# Nanobody variants against a Cellvibrionaceae NUDIX domain-containing protein

Target, a NUDIX domain-containing protein from Cellvibrionaceae: MDKACPVVLRNRENQLEILAFRHPLAGTQLVKGTIEPGEASFAASQRELFEEAGITLKAKDQLLKWQRRPDEPIWDIWVMEPGDHLPDCWDHYCEDDGGRLFHYFWHPLSLSTDSEWHPVFVDALTAIRETIVNTQHWRVK

Starting nanobody, numbered sequentially along its chain: QLQLVESGGGLVQAGGSMRLSCAASRNIRNDPNGWHRQAPGKQRELVAKIIADSPTYADSVKGRFTISRDNTKNTVYLQMNSLKVEDTAVYYCAAYDYSEAKEYWGQGTQVTVSS

Modelled complex:
């Protein structure tokens, strides 16, 4: 089942940062979710961002289609509207996981990951960073 | 779709050791795993977790408990040494399926530490 991954970026002091969250058991992740039958991947990105983080942003650009391993789902990764107006951190309550509180924060895109990052998202972050660097025209709006 | 079955609980004297096992119904190499416990009248608390090969422990068990994983057997372990009466609780195995973004829980195994 293909996944949608809504990437939210902001510029802080001339450094790009990416929106991430921490799950109490599972560690640091990016928002992602399954694309439903008949759903466009940009729409899934918007829906998942609202469900998981409680924010509403439009999808702007398809960044890449990414597959970590041949036996794993393909991620359709979208850059969303800039998040410069969003808080530096916030908590979002997710009932579906037995009432877990997800802590949202910004990770500098150039910063290495620590051991709290889920390994799948370490690989995803690396692919996102490389794609942004290789286009050389990416800019905060 | 993911089933977790705990085993290894029972009665043990204070100062003793016990090893809990959690057998998973599928490969969980990409899934964070954890042990929680709930004593009577208390909130359930995370005791130990492991993300990839990086374990983290609650302060109350540091140096006494060790979480480990055998991916060839799809099994997570909690080695508990120097047990105390306050370690008495139901212990639950949990795993986070990163693909579904969903937590799965075992039914729990009772650990009773007698003085």

All structures and binding effects are predictions from modelled interfaces, not measurements.

## Trial 1: N30->L and E103->W

The binder changes N30->L in CDR1 and E103->W in CDR3 are strongly disfavored by the calculation. Originally, N30 hydrogen-bonds through its backbone to target H118, while E103 hydrogen-bonds to target H23 and forms a salt bridge with R100. Tryptophan cannot keep that bridge, but the variant has no reliable pose to confirm a cause.

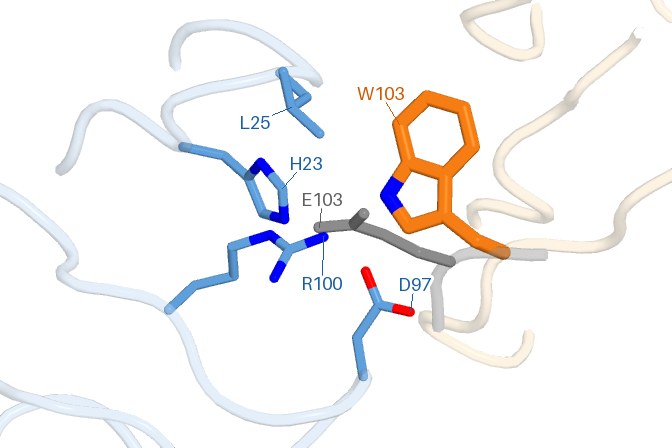
E103->W, with the old side chain gray, the new one orange and target H23, L25, D97 and R100 blue. Here and below, any dashes link polar atoms that lie close in one sampled model; the discussion ignores those that don't recur across predictions.

## Trial 2: A101->D and E103->L

Pairing A101->D with E103->L in CDR3 leaves the prediction about level, so the start stays. A101 only grazes target D97, whereas D101 forms a salt bridge with target K32. L103 gives up glutamate's polar bonds but escapes the like charge of target D97, resting against it and L25. Gains and losses may cancel.

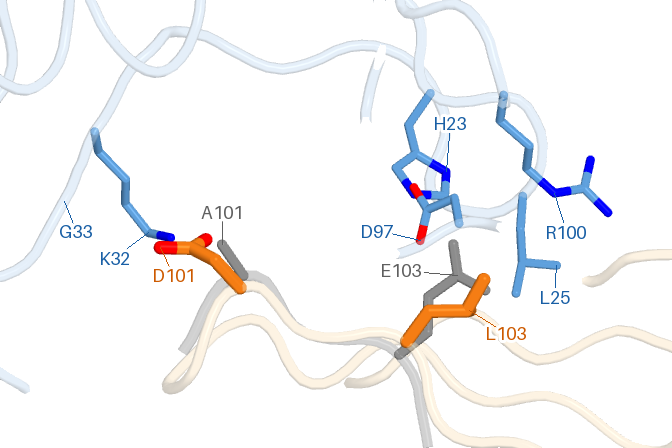
E103->L and A101->D with target H23, L25, K32, D97 and R100.

## Trial 3: N33->D and T56->V

With N33->D in CDR1 and T56->V in CDR2, the design comes out far behind in the prediction. Beforehand, N33 only brushes target L25, and T56 target E116. The variant cannot be placed confidently, and such faint contacts do not explain why.

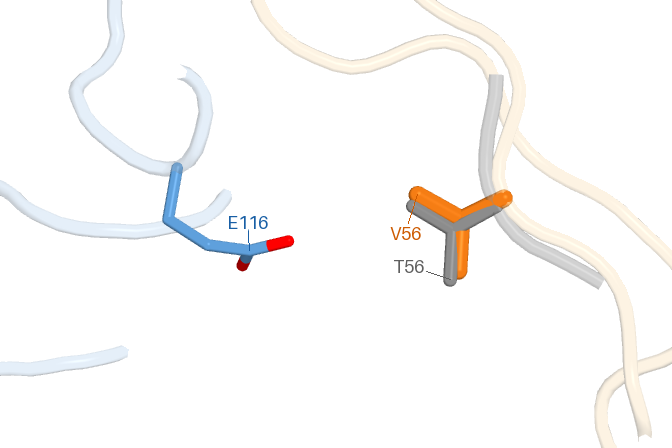
T56->V near target E116, with the variant laid onto the earlier design's pose.

## Trial 4: K49->L and E103->R

K49->L in CDR2 and E103->R in CDR3 are expected to reduce affinity greatly. K49 hydrogen-bonds to the backbone of target P24, lies against L25 and pairs with E116. Leucine can make neither polar link, and R103 would bring a positive charge toward target R100. No dependable pose emerges, plausibly because the salt bridges are gone.

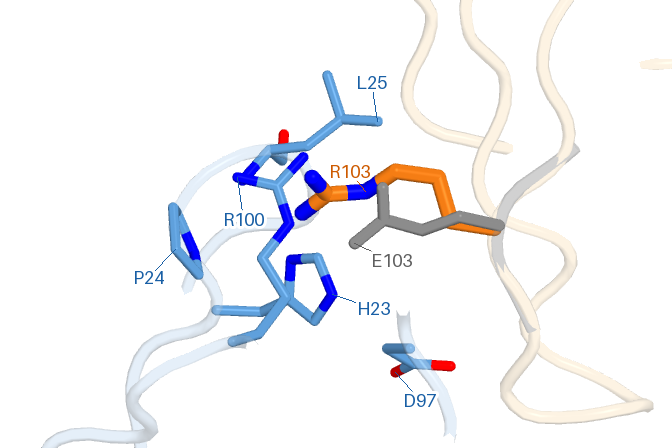
E103->R overlaid on the earlier design's pose, with target H23, D97 and R100.

## Trial 5: T56->I and A94->L

The calculation disfavors T56->I in CDR2 with A94->L in CDR3. The larger side chains turn glancing contacts into packing, I56 against target E116 and L94 against target L25. However, the hydrogen bonds from N30 to target H118 and from E103 to target H23 disappear, as does K49's packing on L25. Added bulk may displace more useful interactions.

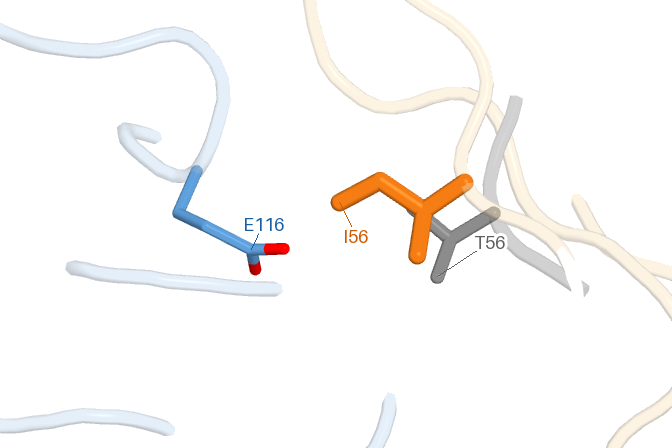
T56->I beside target E116.

## Trial 6: R29->L and T56->V

R29->L in CDR1, combined with T56->V, falls far behind the start in the prediction. Removing R29's charge near target R69 might seem helpful, yet the variant finds no convincing pose. T56->V is shared with trial 3, which casts suspicion on valine, although it is never tested alone and T56 hardly meets target E116.

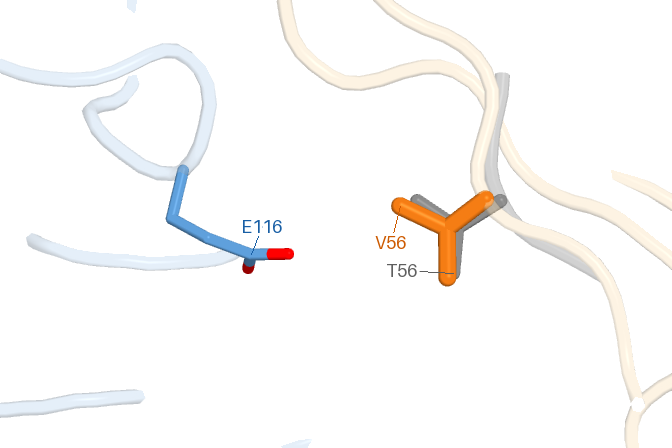
T56->V next to target E116.

## Trial 7: Y96->H and A101->Y

The CDR3 changes Y96->H and A101->Y are heavily disfavored by the calculation. Y96 lies against target H23, A26 and Q29, while A101 scarcely reaches target D97. Histidine may cover the patch less well, or Y101 may crowd its surroundings; without a trustworthy pose, both remain guesses.

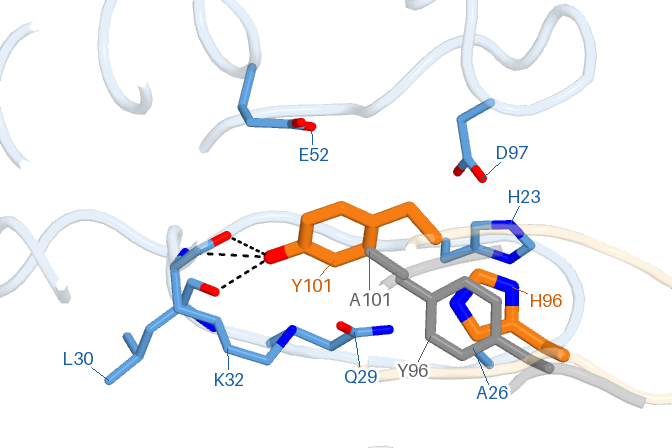
Y96->H and A101->Y with target H23, A26, Q29, K32 and D97.

## Trial 8: Y96->W and E103->D

Y96->W and E103->D leave expected affinity essentially unchanged and are not kept. W96 retains packing on target H23 and A26, though not Q29. The shorter D103 loses target H23 but keeps the R100 salt bridge and adds a backbone hydrogen bond to D97. Preserving a large ring and an acid may explain the tolerance.

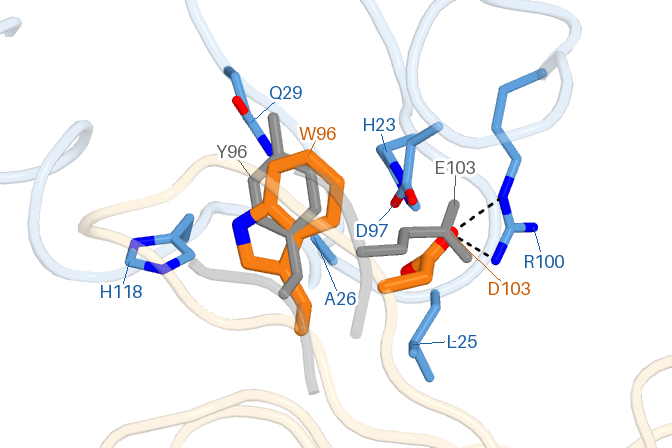
Y96->W and E103->D with target H23, A26, Q29, D97 and R100.

## Trial 9: I51->A and A52->I

In CDR2, I51->A with A52->I is expected to reduce affinity sharply. I51 sits against target A26 and E116, and A52 against target P119. Shifting the bulk along by one residue could leave a gap beside a crowded spot, though the variant's placement is too uncertain to tell.

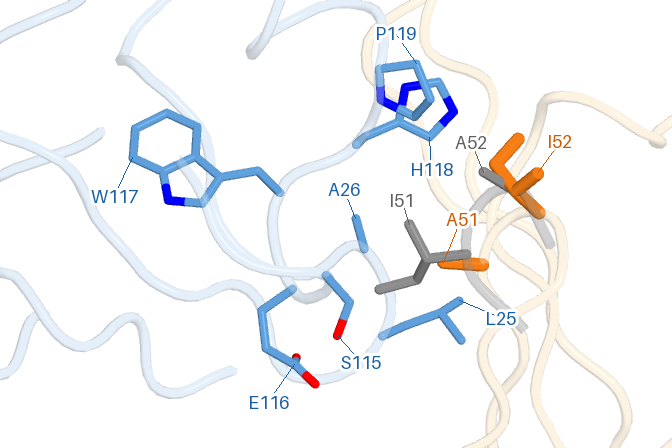
I51->A and A52->I with target A26, E116, H118 and P119.

## Trial 10: S54->R and Y96->H

S54->R in CDR2 and Y96->H in CDR3 come out behind in the prediction. R54 replaces a hydrogen bond to target S115 with packing, and H96 keeps target H23 and A26 but loses Q29. The hydrogen bonds from N30 to target H118 and E103 to target H23 also vanish, suggesting a wider loosening.

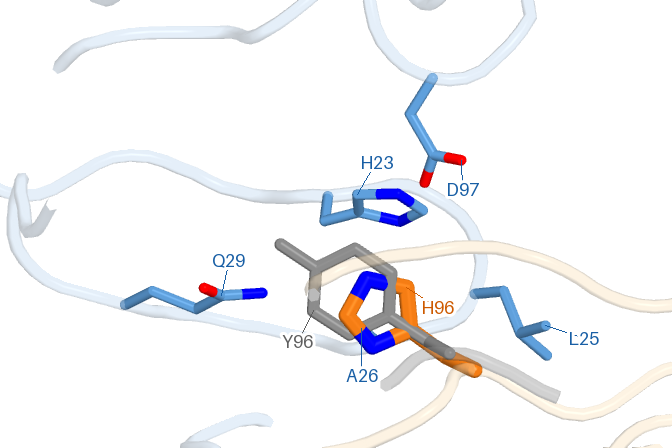
Y96->H with target H23, A26 and Q29.

## Trial 11: N33->M and S99->D

N33->M in CDR1 and S99->D in CDR3 are favored by the calculation, making this the best design so far. The contacts do not show why: M33 still only skims target L25, and D99 keeps serine's backbone hydrogen bond to target K3. Attraction between the new acid and that lysine is plausible, but neither change is isolated.

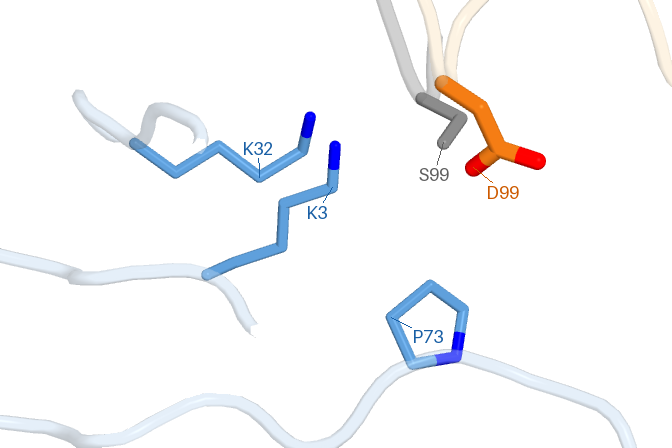
S99->D with target K3, K32 and P73.

## Trial 12: P32->S and A101->S

Adding P32->S in CDR1 and A101->S in CDR3 is expected to enhance affinity, and both carry forward. Binder S32 only lightly touches target A26 and H118, where proline packs. S101 hydrogen-bonds to target K32, whereas alanine has no steady partner, and Y96 gains packing on target L25 and Q29. These gains may outweigh the lost proline contacts.

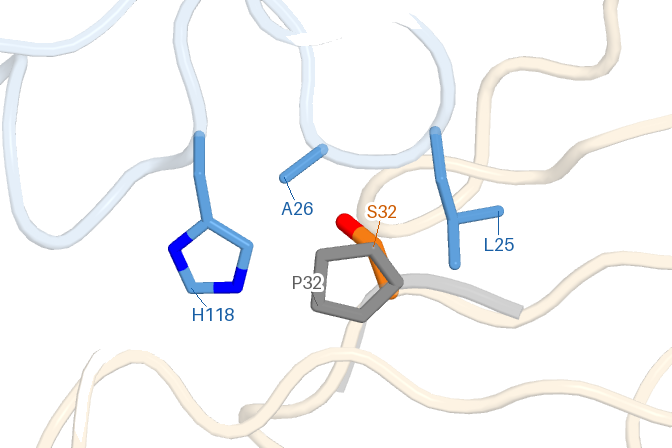
P32->S with target L25, A26 and H118.

## Trial 13: S32->A and T56->S

S32->A in CDR1 with T56->S in CDR2 comes out ahead in the prediction and becomes the best design so far. A32 restores packing on target A26, although Y96 loses target L25. S56, like threonine, hardly reaches target E116. A methyl group may suit the nonpolar A26 better than a hydroxyl does, but the gain belongs to the pair.

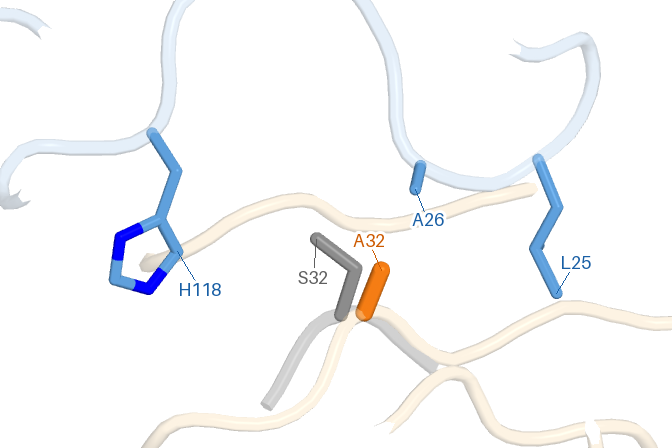
S32->A with target L25, A26 and H118.

## Trial 14: A32->V and G34->P

A32->V and G34->P, both in CDR1, are strongly disfavored by the calculation. Their own contacts persist, with V32 against target A26 and P34 grazing target L25. Yet K49 loses its hold on target P24 and L25, and I51 leaves target A26. Valine's branching or proline's rigid backbone may disturb the neighbouring CDR2.

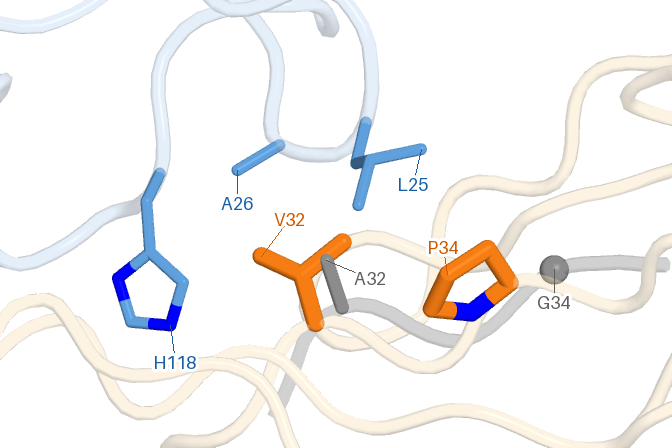
A32->V and G34->P with target L25, A26 and H118.

## Trial 15: I51->L and Y96->Q

Together, I51->L and Y96->Q are expected to reduce affinity substantially. L51 trades target E116 for P119, while Q96 hydrogen-bonds to target H23 but loses Q29. Binder Y98 also parts from target A26 and Q29. New hydrogen bonds from N30 to target R68 and E72 apparently cannot offset the lost aromatic packing.

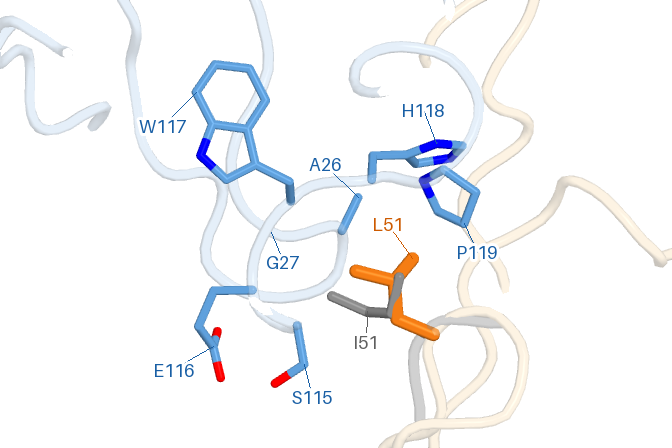
I51->L with target A26, E116, H118 and P119.

## Trial 16: S54->R and E103->Y

S54->R with E103->Y lands far behind the best design so far in the prediction. R54 packs against target S115, which serine only brushes. Y103 spreads over target H23, L25, D97 and R100, sacrificing the H23 hydrogen bond and R100 salt bridge. That loss may matter, but trial 2 tolerates it alongside A101->D, and R54 appears only in disfavored variants.

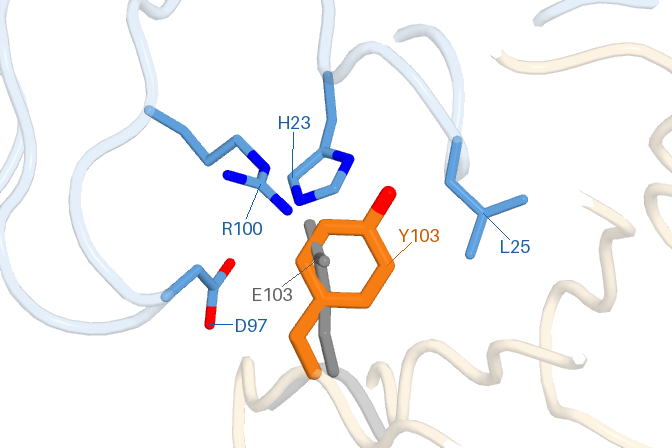
E103->Y with target H23, L25, D97 and R100.

## The resulting design

The best design overall comes from trial 13. It carries P32->A, N33->M, T56->S, S99->D and A101->S, has a confidently modelled interface and comes out far ahead of the start in the prediction.

Final sequence: QLQLVESGGGLVQAGGSMRLSCAASRNIRNDAMGWHRQAPGKQRELVAKIIADSPSYADSVKGRFTISRDNTKNTVYLQMNSLKVEDTAVYYCAAYDYDESKEYWGQGTQVTVSS

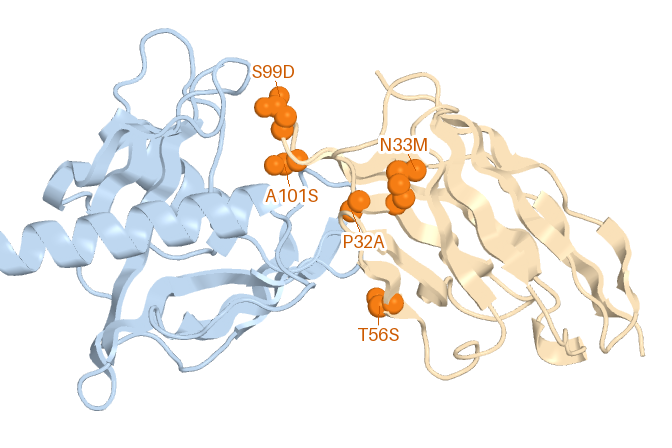
The final complex, with the target pale blue, the binder pale orange and side chains that differ from the start as orange spheres.

## What this target wants

The predictions favor close packing around target A26 and H118, supplied by binder A32, I51, Y96 and Y98, with A52 against target P119. Small side chains appear to suit binder positions 32 and 52, isoleucine 51, and a large aromatic ring 96. Y98, never varied, also reaches target Q29 and F121, while N30 holds target H118 through its backbone.

Around this patch, the favored design matches charges: binder K49 with target E116, D99 with target K3, and E103 with target R100. Serine or aspartate at binder position 101 can engage target K32.

The calculations disfavor variants that remove K49, shrink I51 or Y96, put proline at 34, or add bulk at 52, 54, 94 or 103, as well as those with valine or isoleucine at 56. Because every trial pairs changes, these preferences remain inferences. Extra packing is best avoided where it costs established polar contacts and brings no replacement.